# Tuning a minibinder against an Alkalimarinus acetyltransferase

The target is the [ribosomal protein bS18]-alanine N-acetyltransferase from Alkalimarinus.

Target sequence: MKFRKMLVSDLGSVLTVERSAYSHPWTEGNFRDSLEGNDEVWLLESNDKLLGHGVISVAVGEAHLLNICVANHSQRQGLGRYILHHLLTRSELLGAGIMFLEVRESNSPALALYQSERFEQIGVRKNYYPLGSERENALVMSRPIG

Starting binder sequence: DPGKRPSKIKYLEMILRKYTNLPEKEIKKIIREAEKISGGKGKITMDEFNEFLRKVKPYFLELN

Co-folded model of the target and the binder:
């Protein structure tokens, strides 16, 4: 398994993985914005197969985990943690001393991962995420780096 | 590169100011406690950082 940076030519495969894993996936526009900006978009691959991806934004000593995704049929193998560790390492190299994220209050598997990786909840954003015709709260979490 | 990465104590202070309703005097008290643990070196462990956050959990804000 190896990490590499996403290129525009990867959009199709990345969107396929994203859409298979989430009911409210990132759009092509979201990924294009990250690629055109200062975000880092990383792909996890094995034998030319995309296993997952992650997106961070780092500025002014702060990292934000914007998206993390494991391909549906590759889930439950610790790949989310593996991607997260890579993003934490990249964030440290880019000068971040802390990582922030938002996560759906109902996303118990992601919450368990983040808690096990020493993220702590520091707030709630009410009605932050769409949930069909309604909205759902986000938990705001932080983790020191370094 | 000594000015580009604040210490963990500076990040703790930032979280207390931005994400809690703690009064200034309580924030300063917590920061003094963190500096004491660091032995004046400005460094605390991740576990120490997170323990400070857990102690103030009831004071975290509802954000928009």
């Amino acid at each position: 398994m190896k990490f590499r940076k996403m290129l525009v030519s990867d959009l199709g495969s990345v969107l396929t993985v994203e859409r298979s894993a989430y009911s409210h996936p990132w759009t092509e526009g979201n990924f294009r914005d990250s690629l055109e900006g200062n975000d880092e978009v990383w792909l996890l691959e094995s034998n030319d197969k995309l296993l997952g991806h992650g997106v961070i934004s780092v500025a002014v000593g702060e990292a934000h985990l914007l998206n993390i995704c494991v391909a549906n049929h590759s889930q439950r193998q610790g790949l989310g943690r593996y991607i997260l560790h890579h993003l934490l390492t990249r964030s440290e190299l880019l000068g971040a001393g802390i990582m922030f994220l938002e996560v759906r209050e109902s996303n118990s598997p992601a919450l368990a991962l983040y808690q096990s990786e020493r993220f702590e909840q520091i707030g709630v954003r009410k009605n932050y995420y769409p949930l069909g015709s309604e909205r759902e709260n986000a938990l705001v979490m932080s983790r020191p780096i370094g | 590169d000594p000015g580009k990465r604040p210490s963990k104590i500076k990040y703790l202070e930032m979280i207390l100011r931005k994400y809690t309703n703690l009064p200034e005097k309580e924030i300063k008290k917590i920061i003094r406690e963190a500096e004491k643990i660091s032995g004046g070196k400005g460094k605390i462990t991740m576990d120490e950082f997170n323990e400070f956050l857990r102690k103030v959990k009831p004071y975290f804000l509802e954000l928009n």

All structures and outcomes here are computed by a model, not measured, and real binding may differ.

## Candidate 1

What happens when the starting binder receives p.Ser7Val in strand 1, p.Ile30Leu in helix 2 and p.Thr45Ile in strand 2?

Prediction: binding is greatly improved, and this candidate becomes the template, the design on which further mutations are made. Ser7 has no steady target contact, whereas the nonpolar Val7 rests against target Pro144 and Gly146. Binder Asp1 also gains a salt bridge to target Arg118. Positions 30 and 45 make no lasting contact before or after. Valine is a plausible contributor, but the three mutations are not tested separately.

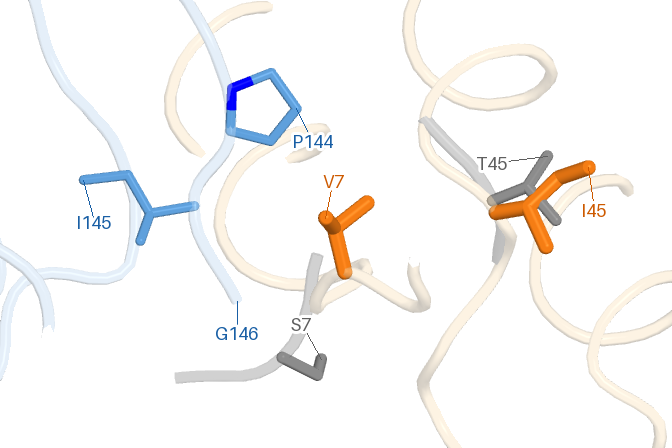
Mutations p.Ser7Val and p.Thr45Ile near target Pro144, Ile145 and Gly146, with the old binder laid onto the new pose (old side chains gray, new orange, target blue). Here and below, any dashes link polar atoms that lie close in one sampled model; the discussion ignores those that don't recur across predictions.

## Candidate 2

How does the template respond to p.Met14Leu and p.Ile15Tyr in helix 1, plus p.Leu61Phe in a loop?

Prediction: the candidate scores far below it, with no reliable pose. In the template, Met14 lies against target Glu62 and Phe100, and Ile15 against target Ile98, Phe100 and Ile122. A bulky tyrosine may crowd this hydrophobic patch, though the other mutations could also be responsible.

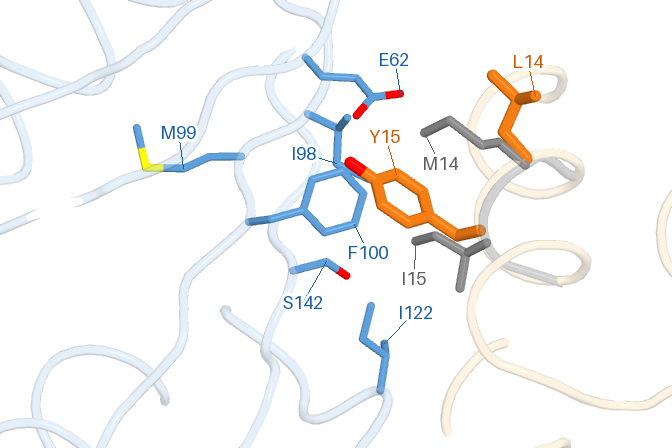
Mutations p.Ile15Tyr and p.Met14Leu laid onto the template's pose, near target Glu62, Ile98, Phe100 and Ile122.

## Candidate 3

What does p.Asn50Arg do in helix 3?

Prediction: binding is sharply reduced, and the model cannot place the binder confidently. Asn50 hydrogen-bonds to the backbone of target Arg118 and touches target Glu120. Arginine might seem a good partner for that glutamate, but is probably too long to replace the compact amide.

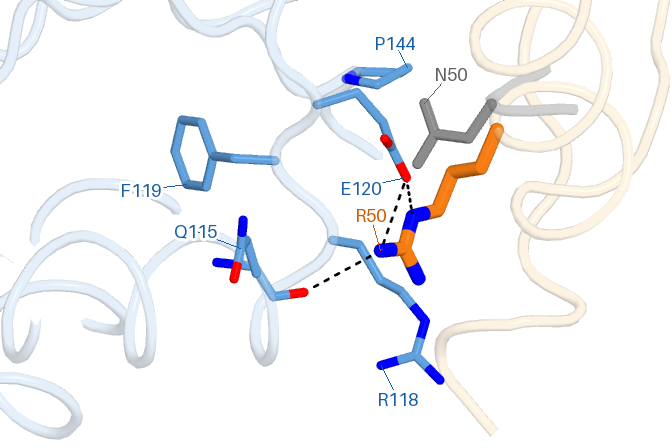
Mutation p.Asn50Arg near target Arg118 and Glu120.

## Candidate 4

What follows from p.Tyr19Val in helix 1 with p.Met46Trp and p.Arg54Lys in helix 3?

Prediction: a large drop, without a dependable pose. The template's Tyr19 covers target Phe100 and Ile122, Met46 nestles against target Arg118, Arg143 and Pro144, and Arg54 pairs with target Glu120. Valine offers less surface, tryptophan more bulk and lysine a different charged tip, so any of them could matter.

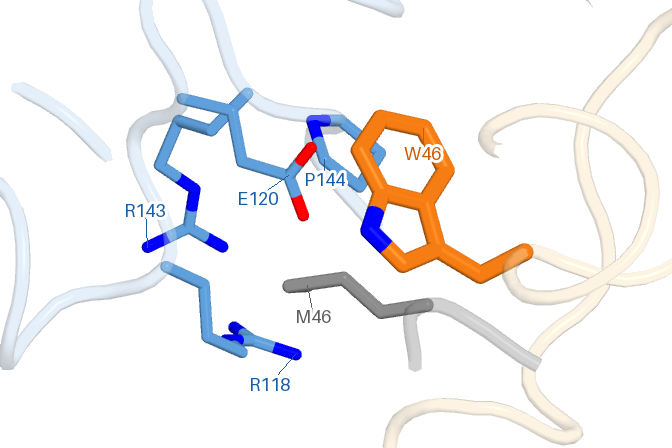
Mutation p.Met46Trp near target Arg118, Arg143 and Pro144.

## Candidate 5

How does p.Met46Tyr fare alone in helix 3?

Prediction: it scores well below the template. Tyr46 still touches target Arg118 and Pro144 and adds hydrogen bonds to the backbone of target Pro144 and Gly146. However, it loses target Arg143, and binder Asp1 and Arg5 lose their salt bridges. New hydrogen bonds apparently cannot make up for the fit of a flexible methionine.

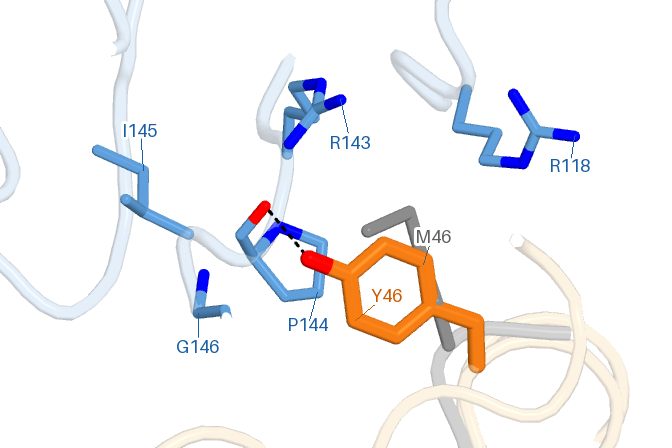
Mutation p.Met46Tyr near target Arg118, Arg143, Pro144 and Gly146.

## Candidate 6

What comes of combining p.Met14Ala in helix 1, p.Asp47Glu in helix 3 and p.Glu62Thr in a loop?

Prediction: binding is strongly reduced. Ala14 no longer reaches target Glu62 or Phe100. The longer Glu47 only grazes target Arg118, with which Asp47 forms a salt bridge. Neutral Thr62 still touches target Lys126 but cannot pair with its charge. Each mutation gives something up, so the cost may be shared.

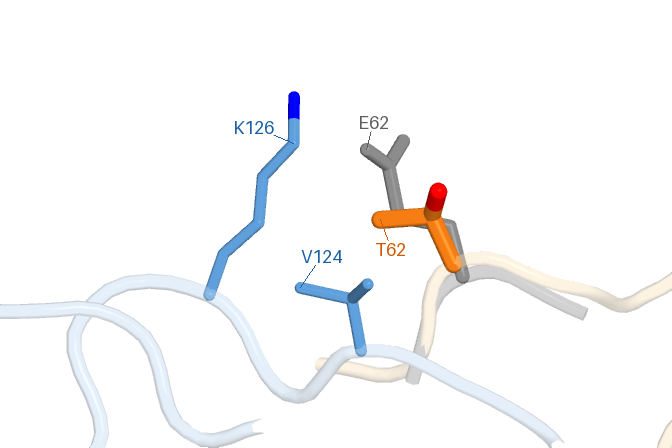
Mutation p.Glu62Thr near target Val124 and Lys126.

## Candidate 7

What is the effect of p.Glu48Ile in helix 3?

Prediction: binding is improved, and this becomes the new template. Neither side chain touches the target steadily, and binder Arg5, Val7 and Lys8 even lose contacts with target Ile145 or Gly146. The contacts do not explain the gain; isoleucine may help the binder's own packing.

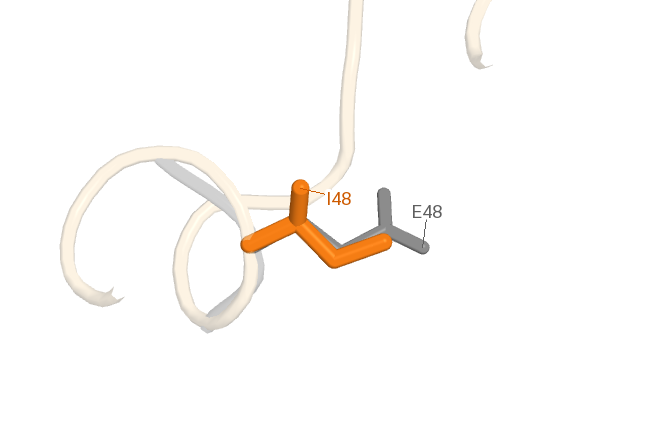
Mutation p.Glu48Ile, with no target residue close enough to draw.

## Candidate 8

How do p.Lys18Arg and p.Tyr19Arg in helix 1 work with p.Met46Glu in helix 3?

Prediction: the candidate falls far below the template and has no trustworthy pose. Lys18 only brushes target Glu62, but Tyr19 and Met46 cover nonpolar surfaces around target Phe100 and Pro144, respectively. Placing charges there is a likely, though unproven, cause.

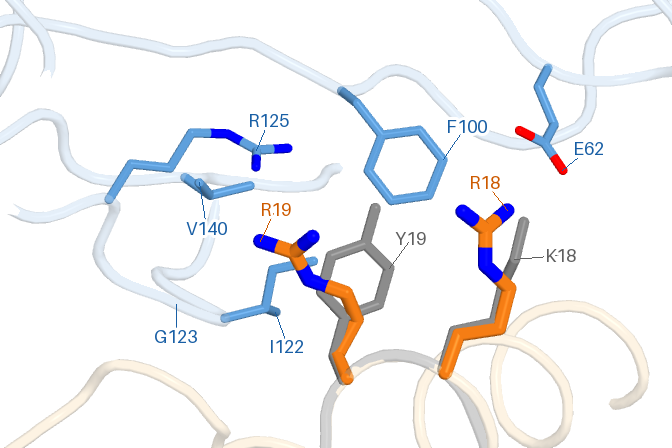
Mutations p.Tyr19Arg and p.Lys18Arg laid onto the template's pose, near target Glu62, Phe100 and Ile122.

## Candidate 9

Does p.Phe60Leu, in the C-terminal loop, make a difference?

Prediction: binding is essentially unchanged, and the template keeps Phe60. Both side chains lean on target Ile122, suggesting that this hydrophobic contact does not need an aromatic ring.

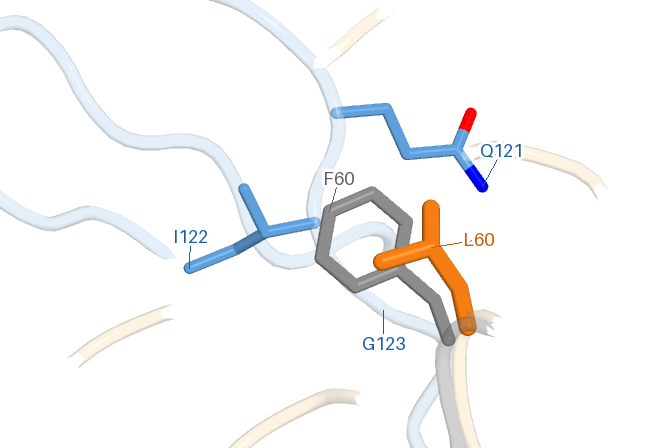
Mutation p.Phe60Leu near target Ile122.

## Candidate 10

Where does p.Met46Phe in helix 3 leave the design?

Prediction: far below the template. Phe46 keeps target Pro144 but trades target Arg118 and Arg143 for Ile145 and Gly146. Binder Tyr11 also loses its hydrogen bond to the backbone of target Gly61. Like tyrosine, this rigid ring seems unable to settle where methionine does.

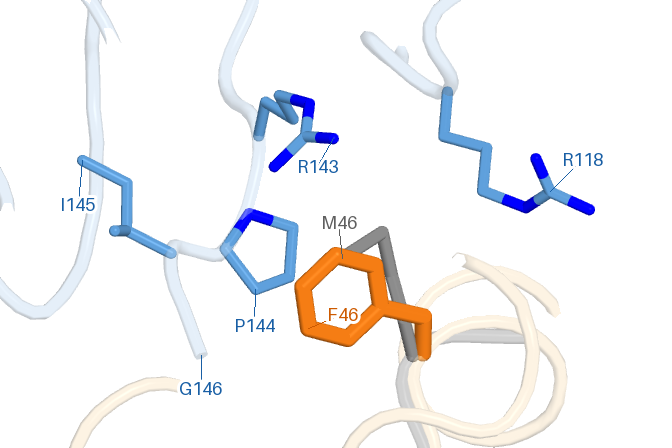
Mutation p.Met46Phe near target Arg118, Arg143, Pro144, Ile145 and Gly146.

## Candidate 11

What about p.Tyr19Phe in helix 1 with p.Phe49Tyr and p.Arg54Phe in helix 3?

Prediction: binding is greatly reduced. Phe19 retains target Phe100 and Ile122, and Tyr49 retains target Pro144, but Phe54 loses the salt bridge and packing with target Glu120. Hydrogen bonds from binder Tyr11 and Asn50 also disappear. Losing Arg54 is the leading suspect, although it is never changed alone.

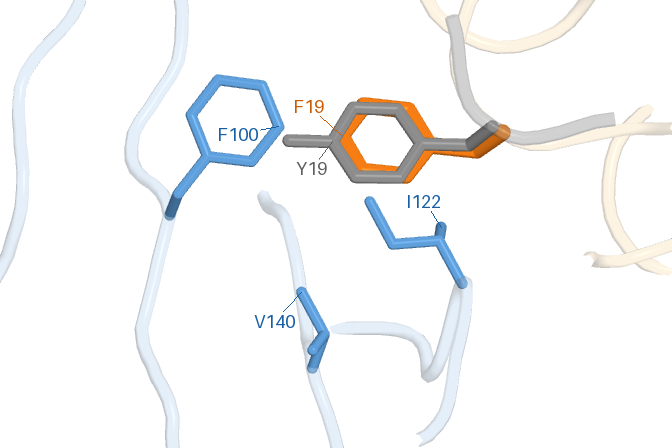
Mutation p.Tyr19Phe near target Phe100, Ile122 and Val140.

## Candidate 12

How does helix 3 take p.Leu53Tyr?

Prediction: binding drops steeply, and no convincing pose emerges. Leu53 sits against target Glu120, where there may be too little room for a longer, rigid side chain.

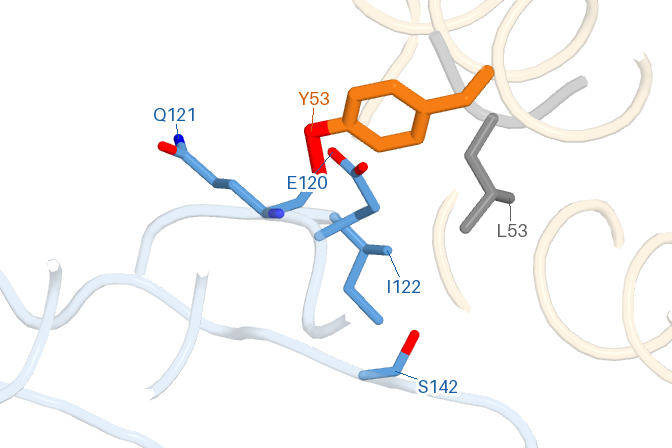
Mutation p.Leu53Tyr near target Glu120, Gln121 and Ile122.

## Candidate 13

What does p.Leu61Met do in the C-terminal loop?

Prediction: it scores about level with the template, which keeps Leu61. Either residue merely skims target Gly123 and Val124, so there is probably little to gain or lose.

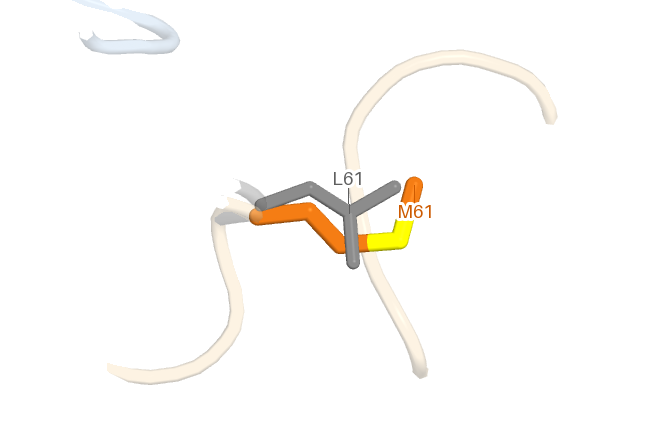
Mutation p.Leu61Met, with no target residue close enough to draw.

## Candidate 14

What happens with p.Asp1Tyr at the N-terminus?

Prediction: binding is reduced. Asp1 forms a salt bridge with target Arg118, while uncharged Tyr1 finds no steady partner. Even a terminal charge pair appears to count.

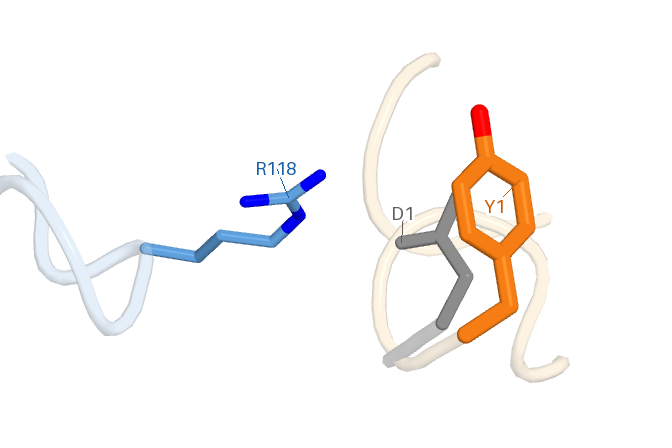
Mutation p.Asp1Tyr near target Arg118.

## Candidate 15

What results from p.Met14Lys in helix 1, p.Asn50Trp in helix 3 and p.Phe60Leu in the C-terminal loop?

Prediction: the candidate scores far below the template, its pose uncertain. Since Leu60 is tolerated alone, suspicion falls on the others. Lys14 brings charge to where methionine meets target Phe100, and Trp50 replaces the small amide that bonds to the backbone of target Arg118.

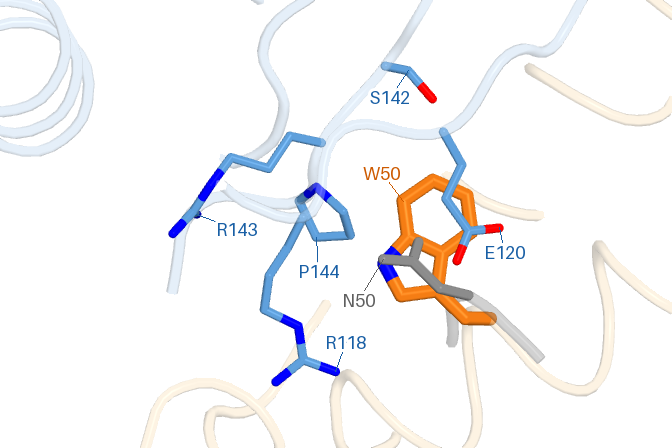
Mutation p.Asn50Trp near target Arg118, Glu120 and Pro144.

## Candidate 16

How do p.Pro2Ser in the N-terminal loop, p.Tyr11Glu in helix 1 and p.Met46Glu in helix 3 combine?

Prediction: binding is heavily reduced, with no credible placement. Pro2 hardly meets the target, but Tyr11 lies over target Gly97 and Ile98 and hydrogen-bonds to the backbone of target Gly61. Glutamate probably replaces neither this ring nor Met46 well, though their effects cannot be separated.

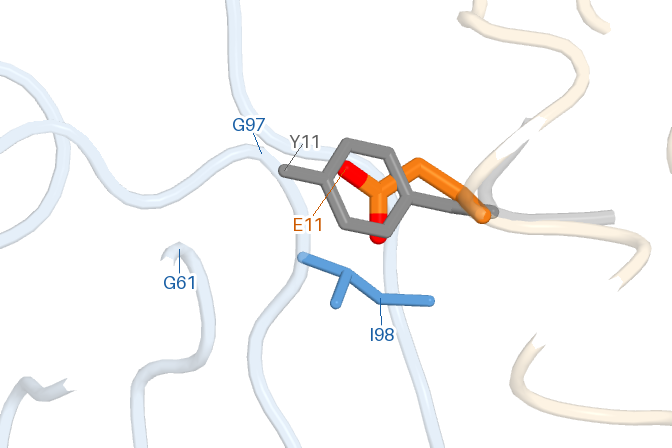
Mutation p.Tyr11Glu near target Gly61, Gly97 and Ile98.

## Candidate 17

What does p.Gly3Gln bring to the N-terminal loop?

Prediction: a large reduction in binding. Gln3 presses against target Arg118, which Gly3 only grazes, and binder Asp1 loses its salt bridge to that arginine. The loop may need glycine's small size or flexibility.

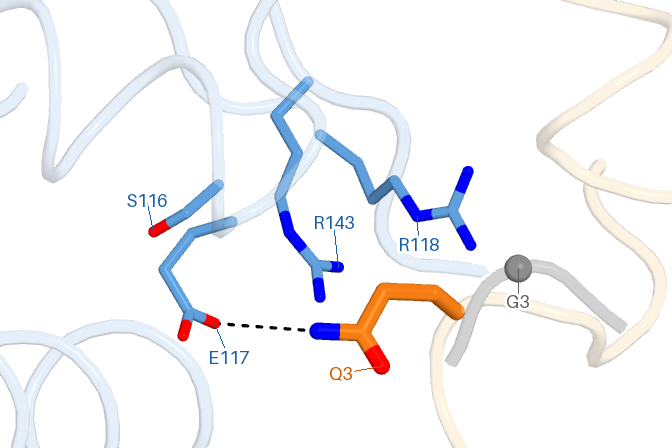
Mutation p.Gly3Gln near target Glu117, Arg118 and Arg143.

## The resulting design

Candidate 7 is the best overall, carrying p.Ser7Val, p.Ile30Leu, p.Thr45Ile and p.Glu48Ile. Its modelled interface is confident, and its predicted binding is far above the starting binder's.

Final binder sequence: DPGKRPVKIKYLEMILRKYTNLPEKEIKKLIREAEKISGGKGKIIMDIFNEFLRKVKPYFLELN

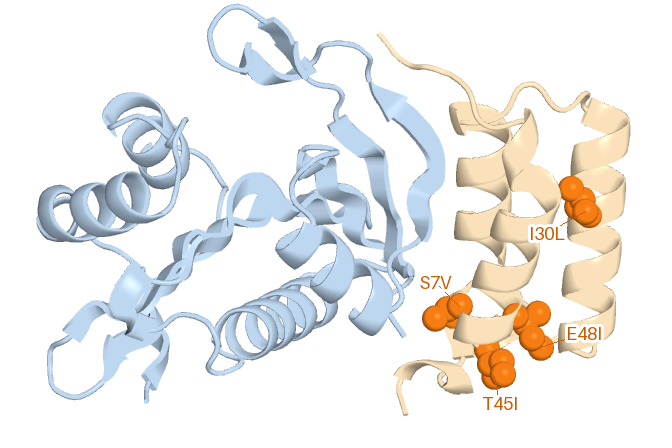
The final complex, with the target pale blue, the binder pale orange and side chains that differ from the start as orange spheres.

## What this target wants

The predictions favor nonpolar cover for target Ile98, Phe100 and Ile122, supplied by binder Tyr11, Met14, Ile15 and Tyr19, with phenylalanine or leucine at position 60. Around target Pro144 they favor binder Val7, Phe49 and especially the flexible Met46.

Target Arg118 is best met by binder Asp1 and Asp47, with Asn50 bonding to its backbone and Gly3 nearby. Target Glu120 is served by binder Leu53 and the positive Arg54. Binder Leu63 and Asn64 hydrogen-bond to target Val124 and Arg125, though neither is varied.

The predictions disfavor rings at binder position 46, larger residues at 3, 50 and 53, and removal of the charge at 1. Combined mutations also caution against putting charges on the nonpolar contacts or giving up other salt bridges. Positions without target contacts deserve attention too, as Ile48 shows.